# Interface variants of an antibody Fv against ribosomal protein S6e

The target was 30S ribosomal protein S6e from Candidatus Marsarchaeota.

Target sequence: MVEFKIVVSYPDGKAETVIAKDKVATQLIGMKIGDVFDGSLIEKPGFEMVITGGSDSAGFPMVPFIQGGGLIRVLLRDKNGIARRVYRRGSLITESIVQINVKAKKKVEPNGN

Starting heavy chain (HC) and light chain (LC), each numbered sequentially: VH: QVQLQESGPGLVKPSETLSLTCTVSGFSISLSWWHWVRQAPGKGLEWLGVITNYGYTQYNTPFTSRLTISVDTSKNQFSLKLSSVTAADTAVYYCAREYKGYFLHWGQGTLVTVSS VL: EIVLTQSPDFQSVTPKEKVTITCRASQSVESILHWYQQKPDQSPKLLIKHATTLQSGIPSRFSGSGSGTDFTLTINSLEAEDAATYYCQQAYQYPLTFGQGTKLEIK

In silico complex, binder last:
């Protein structure tokens, strides 16, 4: 049983959390940071959803520069210039992910009629 | 309908650079991840590398010093250059479009023979 | 690097029989394991994605199972057109890797 907490950020600056379960959640497996899915998948028709990030069950953030779904220890500098080895989750949505962050974009109206 | 088509020379001399282009139609190249996979005659599939929609590249370990994958968005093409080739690089080369970690669309493949 | 080992390498099968092909990963790939069919002189064709999900347009006689390290592709009542080489592929960790392939022939 797969479940994701999807944090949707709207163009007006508002945010909303949607729970994706079972069949809906399974369709997100294998997607990556930067991928787009139709908002109707999470009952938000009229929007495209751009995956911007997320976190795994241990709270480690996903990053776009790590390909795959693995947990990798990387060297990053904080705002004070201090380099620290921190864990980051790869960009791939796997069963280890619990939160997915998306940005909602209004769809361009398709062919009318 | 997404279509991928490999093109390039079918014969390359040892020590030269193998250069292939994949032309993509029916889909914008900037919206997906693009891979190269090869298959030596009678052998299995071997993943070579990827270029992501963020512009990152990653190459299979044996090829990191010889392989370059690049994209030309104006022509909706991506390319492979493999330098310093030997007979071991003789293979059918496929370009592929990735979706959700799997290769949904493949080119027809092009045989490149490395021979003196 | 994650090694995928398929079994068997080759199998000659009578039509309408059940065929089982296994793929073992050297470490967990969760469910990020895909199956392809390749006929002679053709590009690979996606059959099963994410271990168990049948790709659109693929006959229901194909099914996939497993997670973690042990995966199975099943053809439930083989047809003559199923003669091909089958590959598993993981996308959990880079570099991406394929199994060595399983060739099926029809008796």
């Amino acid at each position: 049983m797969v479940e994701f907490k999807i944090v949707v950020s709207y163009p007006d600056g508002k945010a909303e959390t949607v729970i994706a379960k079972d069949k809906v959640a399974t369709q997100l497996i294998g997607m990556k940071i930067g991928d787009v899915f139709d908002g109707s998948l999470i009952e938000k028709p009229g929007f495209e959803m751009v995956i911007t990030g997320g976190s795994d069950s241990a709270g480690f953030p996903m990053v776009p520069f790590i390909q795959g779904g693995g947990l990798i220890r990387v060297l990053l500098r904080d705002k004070n210039g201090i380099a620290r080895r921190v864990y980051r989750r790869g960009s791939l949505i796997t069963e280890s992910i619990v939160q997915i962050n998306v940005k909602a974009k209004k769809k361009v109206e398709p062919n009318g009629n | 309908q997404v279509q991928l088509q490999e093109s390039g020379p079918g014969l390359v001399k040892p020590s030269e650079t193998l250069s292939l282009t994949c032309t993509v139609s029916g889909f914008s190249i900037s919206l997906s991840w693009w891979h190269w996979v090869r298959q030596a005659p009678g052998k299995g599939l071997e993943w070579l590398g990827v270029i992501t929609n963020y512009g990152y590249t990653q190459y299979n370990t044996p090829f990191t010093s010889r392989l370059t994958i690049s994209v030309d968005t104006s022509k909706n093409q991506f390319s492979l250059k493999l330098s310093s080739v030997t007979a071991a690089d003789t293979a059918v080369y496929y370009c592929a479009r990735e979706y959700k970690g799997y290769f949904l669309h493949w080119g027809q493949g092009t045989l490149v023979t490395v021979s003196s | 690097e994650i090694v995928l080992t398929q079994s068997p390498d080759f199998q000659s099968v009578t039509p309408k029989e059940k065929v089982t092909i296994t793929c073992r990963a050297s470490q967990s790939v969760e469910s990020i394991l895909h199956w392809y069919q390749q006929k002679p002189d053709q590009s690979p064709k996606l059959l099963i994605k994410h271990a168990t999900t049948l790709q659109s347009g693929i006959p229901s006689r194909f099914s996939g199972s497993g997670s973690g390290t042990d995966f199975t592709l099943t053809i439930n009542s083989l047809e003559a057109e199923d003669a091909a080489t089958y590959y598993c592929q993981q996308a959990y960790q880079y570099p991406l890797t394929f199994g060595q392939g399983t060739k099926l022939e029809i008796k």

Binding was never measured, and all structures and effects described here were computational predictions.

## CDR-L1, CDR-H3 and CDR-L2

Round 1 swapped E to L at LC position 30, and the variant was predicted to bind far more tightly than the start. In CDR-L1, the glutamate had hydrogen-bonded to target T94, S96 and the E95 backbone, but it also sat near the negative charge of E95. Leucine packed against target T94, and the LC S31 backbone gained a hydrogen bond to target E95. Relief of charge repulsion probably helped outweigh the lost bonds. This variant became the working design.

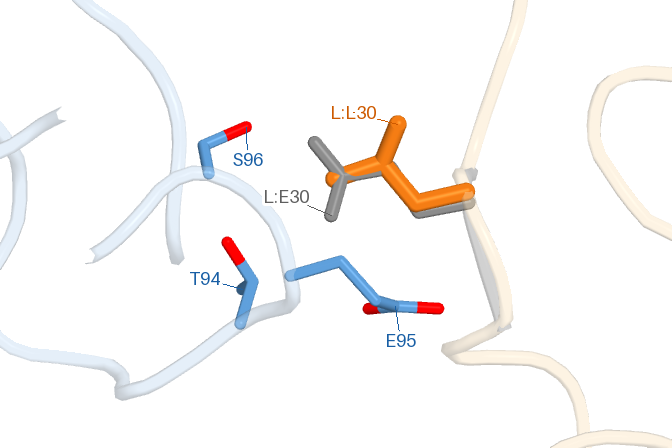
E to L at LC position 30, with the old side chain gray, the new one orange, and target T94, E95 and S96 blue. The close-ups each come from a single predicted structure, whose polar contacts are dashed; the text goes by what most predictions agree on, which may be fewer bonds.

In round 2, G to S at HC position 101 greatly stabilized the modelled complex. The CDR-H3 glycine had only grazed target G30, whereas serine rested against target L92. A small side chain may have filled a gap or steadied the loop. The swap was carried forward.

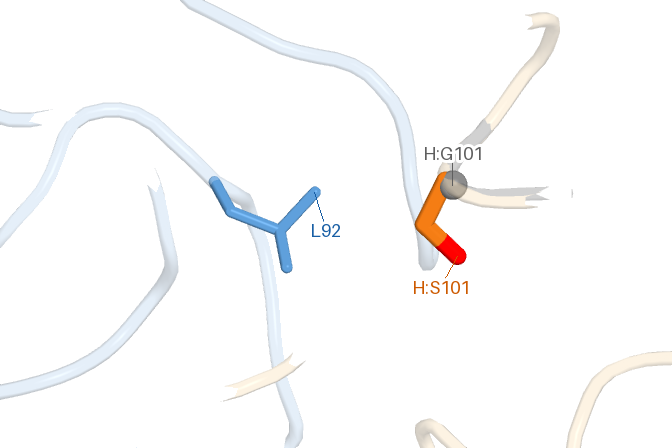
G to S at HC position 101, beside target L92.

Round 3's variant, with Q to N at LC position 55, roughly matched the working design in predicted binding. Neither amide made lasting contact with the target from this CDR-L2 site, and glutamine stayed.

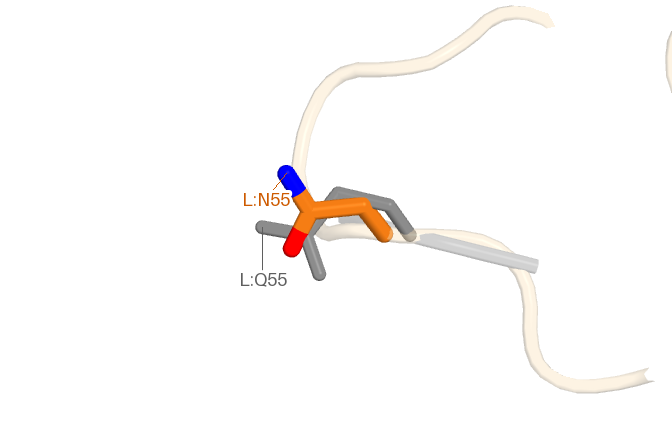
Q to N at LC position 55, with no target residue near enough to draw.

With K to G at HC position 100 in round 4, predicted target engagement fell. The CDR-H3 lysine had hydrogen-bonded to the target Q27 backbone and lain against G30 and M31. Glycine only brushed target G30, and LC Y92 lost a hydrogen bond to target R89. The site appeared to need a long side chain, and lysine was retained.

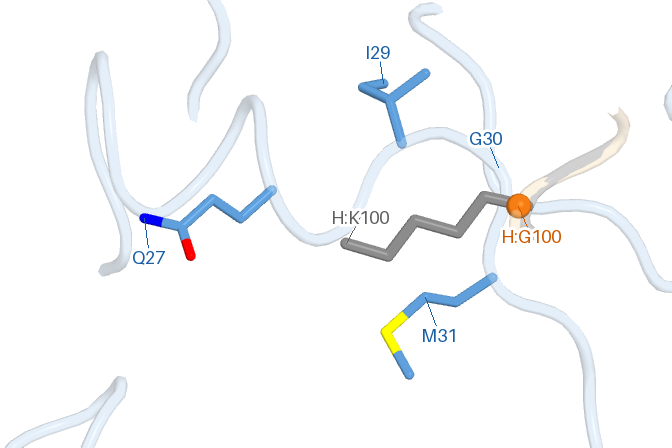
K to G at HC position 100, with target Q27, I29, G30 and M31.

## CDR-H2 and CDR-H1

In round 5, Y to I at HC position 56 made for an essentially unchanged binder in the prediction. The CDR-H2 tyrosine had covered target P64 and F65, while isoleucine scarcely reached target Q67. That aromatic packing seemed dispensable, but the swap was not adopted.

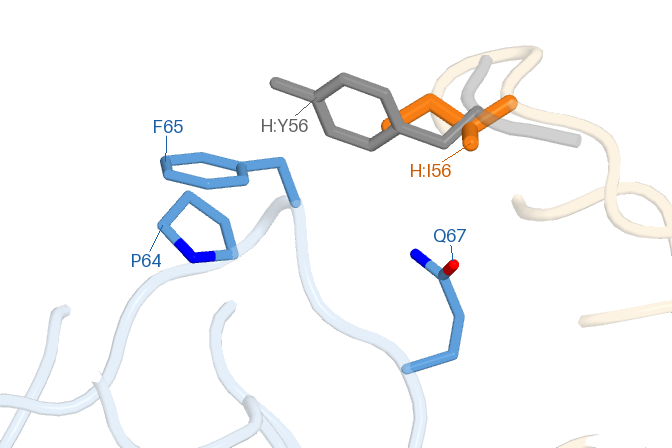
Y to I at HC position 56, with target P64, F65 and Q67.

Introduced in round 6, W to Q at HC position 33 was about neutral for predicted binding. The CDR-H1 tryptophan had leaned on target K32 and Q67, and glutamine kept only the K32 contact. The large ring apparently offered little net benefit, though it remained in the working design.

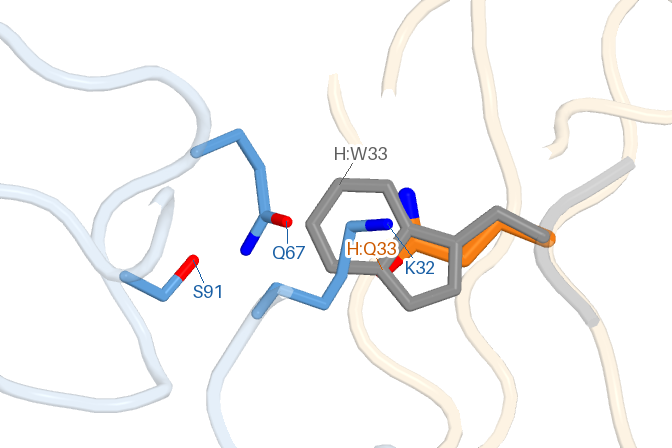
W to Q at HC position 33, with target K32, Q67 and S91.

Round 7 swapped Y to M at HC position 56, and the variant was predicted to bind about as tightly as the working design. Methionine preserved the packing on target F65 but not P64, whose backbone gained a hydrogen bond from HC Y54. The position again looked tolerant, and tyrosine stayed.

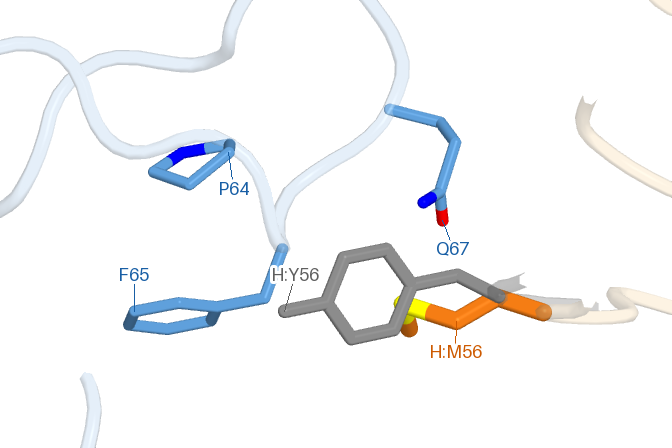
Y to M at HC position 56, with target P64, F65 and Q67.

## CDR-L3 and CDR-H3

In round 8, Y to W at LC position 92 destabilized the modelled complex. Tryptophan kept this CDR-L3 site's backbone-to-backbone bond with target G69 and its packing on G69, G70 and T94. It lost tyrosine's additional hydrogen bonds to target R89 and the G69 backbone, and LC L30 came away from target T94. The bulkier ring may have disturbed neighboring packing, and the swap was dropped.

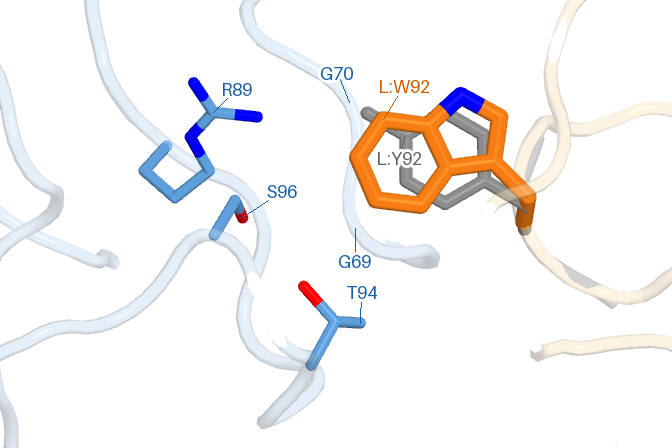
Y to W at LC position 92, with target G69, G70, R89 and T94.

Round 9's variant, with Y to F at LC position 92, was on a par with the working design in predicted binding. Phenylalanine gave up the same hydrogen bonds as tryptophan but left the LC L30 contact intact. Ring size therefore seemed to matter more than the hydroxyl. The working design was unchanged.

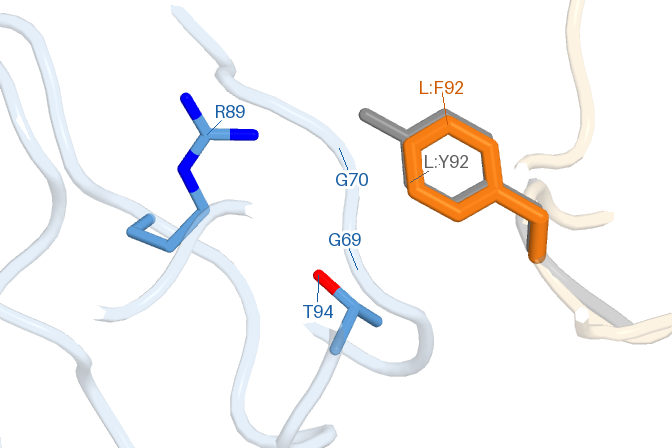
Y to F at LC position 92, with target G69, G70, R89 and T94.

With S to R at HC position 101 in round 10, predicted engagement dropped sharply. Serine had packed against target L92, but the arginine variant could not be placed reliably on the target, leaving no contacts to interpret. A long, charged side chain plausibly did not fit, and serine was kept.

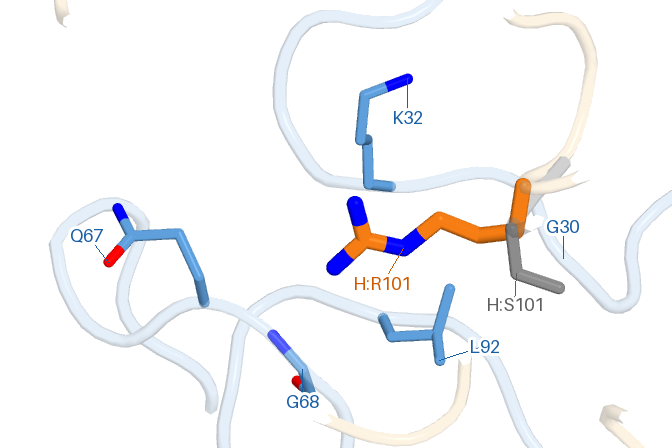
S to R at HC position 101, with target G30, K32, Q67, G68 and L92.

In round 11, Y to N at LC position 94 made for a far worse predicted binder. The CDR-L3 tyrosine had lain across target Q67 and G68, whereas asparagine merely skimmed Q67. LC L30 lost its contact with target T94, and LC Y92 lost a hydrogen bond to the target G69 backbone. New contacts, from HC Q58 to target Q67 and between the LC Y92 and target G70 backbones, evidently did not compensate. The ring probably supported the surrounding LC interface, and it was retained.

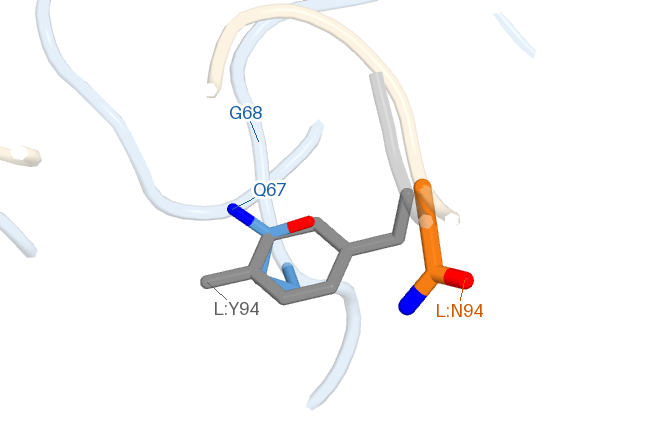
Y to N at LC position 94, with target Q67 and G68.

## CDR-H2 near target G34

Introduced in round 12, T to R at HC position 52 was roughly neutral for computed binding. Threonine's packing on target Q67 gave way to a hydrogen bond from arginine to the target G34 backbone. Elsewhere, HC W33 bonded to target D35, HC Q58 met target Q67, and HC S101 traded target L92 for a backbone bond with G30. HC Y56 lost target F65, and LC Y92 lost target R89. Gains and losses seemed to cancel, and threonine stayed.

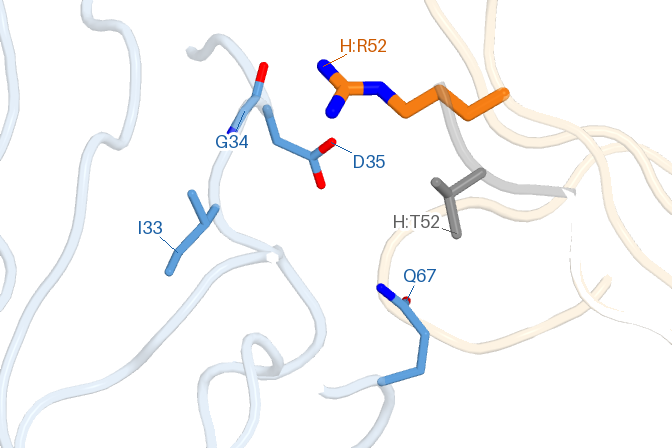
T to R at HC position 52, with target I33, G34, D35 and Q67.

Round 13 swapped Y to S at HC position 54, and the variant was expected to bind about as tightly as the working design. Tyrosine had packed against target I33, G34 and P64, while serine made no persistent contact. The contacts did not explain why this loss was tolerated. The swap was not kept.

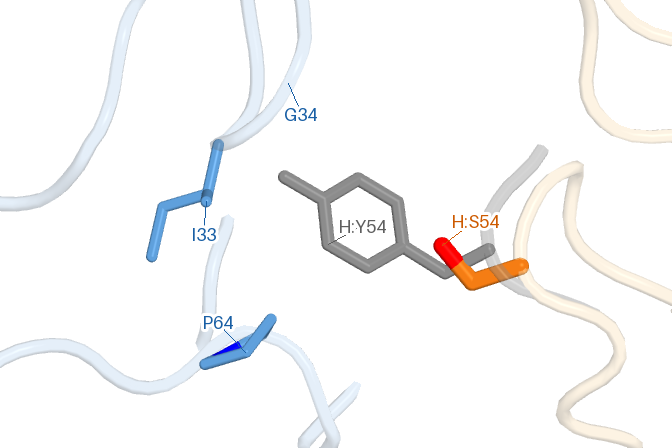
Y to S at HC position 54, with target I33, G34 and P64.

## CDR-L1 and CDR-L3

In round 14, S to D at LC position 31 was predicted to destabilize the complex severely. Serine had hydrogen-bonded to target E95, and the aspartate variant yielded no trustworthy bound structure. Repulsion from E95 was a likely cause, consistent with round 1. Serine remained.

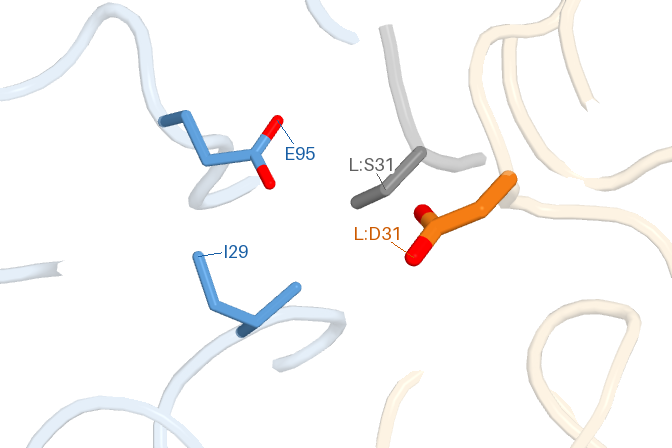
S to D at LC position 31, with target I29 and E95.

Round 15's variant, with Y to P at LC position 94, underperformed the working design in predicted binding. Proline held on to target Q67 but not G68. As with asparagine, LC L30 left target T94 and LC Y92 lost a bond to the target G69 backbone. The surviving packing, plus a new contact between LC L96 and target Q67, may explain why proline cost less than asparagine. Tyrosine was kept.

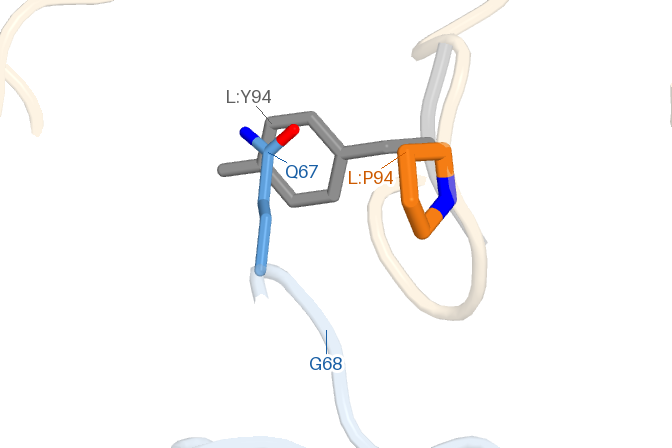
Y to P at LC position 94, with target Q67 and G68.

## CDR-H3 and CDR-H1

With K to R at HC position 100 in round 16, predicted engagement was comparable to that of the working design. Arginine reproduced lysine's contacts, adding packing on target Q27 and a hydrogen bond to the I29 backbone. Either long, positive side chain seemed to suit these backbone groups, and lysine stayed.

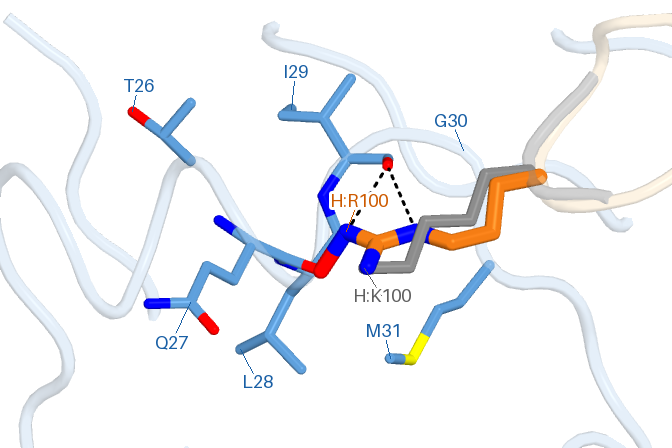
K to R at HC position 100, with target Q27, I29, G30 and M31.

In round 17, K to W at HC position 100 made for a much poorer predicted binder. No dependable binding arrangement emerged, so the cause was uncertain. A broad, rigid ring probably could not follow lysine's path along target G30 and M31 to the Q27 backbone. The swap was discarded.

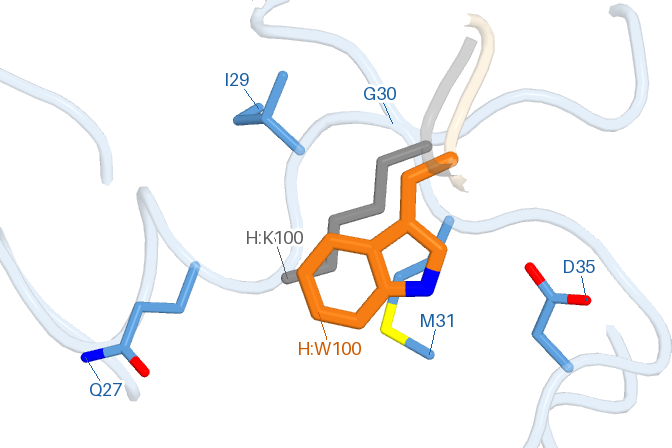
K to W at HC position 100, with target Q27, G30, M31 and D35.

Introduced in round 18, W to S at HC position 33 was an improvement for predicted binding. Serine replaced the ring's packing on target K32 and Q67 with a hydrogen bond to K32. HC N53 now packed against target G34 and hydrogen-bonded to target D35 and the I33 backbone, although HC S101 lost target L92 and LC Y92 lost target R89. Since glutamine had been neutral here, serine's shortness may have let CDR-H2 settle closer. The swap was carried forward.

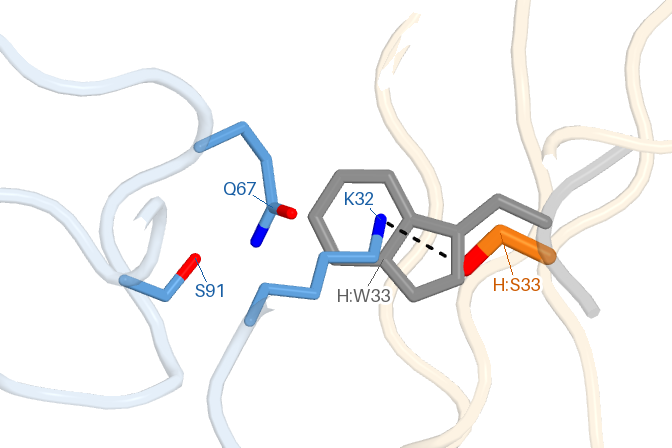
W to S at HC position 33, with target K32, Q67 and S91.

## The whole interface

The best design combined E to L at LC position 30, G to S at HC position 101 and W to S at HC position 33. It was predicted to bind far better than the start, with a confidently modelled interface.

Final sequence: VH: QVQLQESGPGLVKPSETLSLTCTVSGFSISLSSWHWVRQAPGKGLEWLGVITNYGYTQYNTPFTSRLTISVDTSKNQFSLKLSSVTAADTAVYYCAREYKSYFLHWGQGTLVTVSS VL: EIVLTQSPDFQSVTPKEKVTITCRASQSVLSILHWYQQKPDQSPKLLIKHATTLQSGIPSRFSGSGSGTDFTLTINSLEAEDAATYYCQQAYQYPLTFGQGTKLEIK

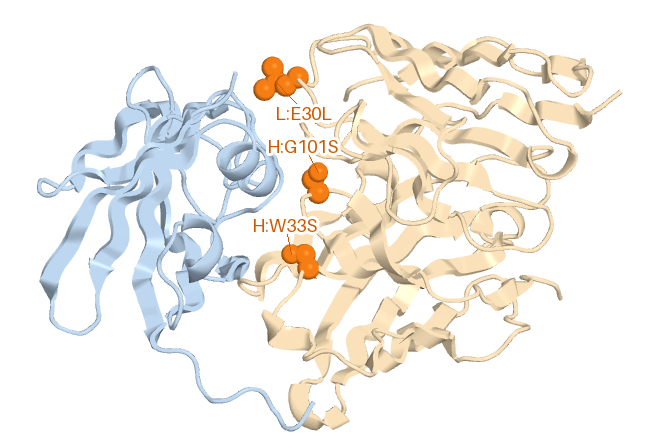
The final complex, with the target pale blue, the binder pale orange, and side chains that differ from the start as orange spheres.

Along target Q27 to D35, the predictions favored a long, positive side chain at HC position 100 and small, polar serines at HC positions 33 and 101. In the final model, HC S101 paired backbones with target G30, while target K32 formed a hydrogen bond with HC S33 and a salt bridge with HC E98, which was never varied. HC positions 52, 54 and 56 tolerated the swaps tried.

Across target Q67 to G70, the predictions favored tyrosine at LC position 94 and tyrosine or phenylalanine at LC position 92. Beside target T94 and E95, they preferred nonpolar leucine at LC position 30 and an uncharged hydrogen-bond donor, serine, at LC position 31. They disfavored acidic residues near target E95, tryptophan at LC position 92 or HC position 100, arginine at HC position 101, and removal of the LC Y94 ring or the HC K100 side chain.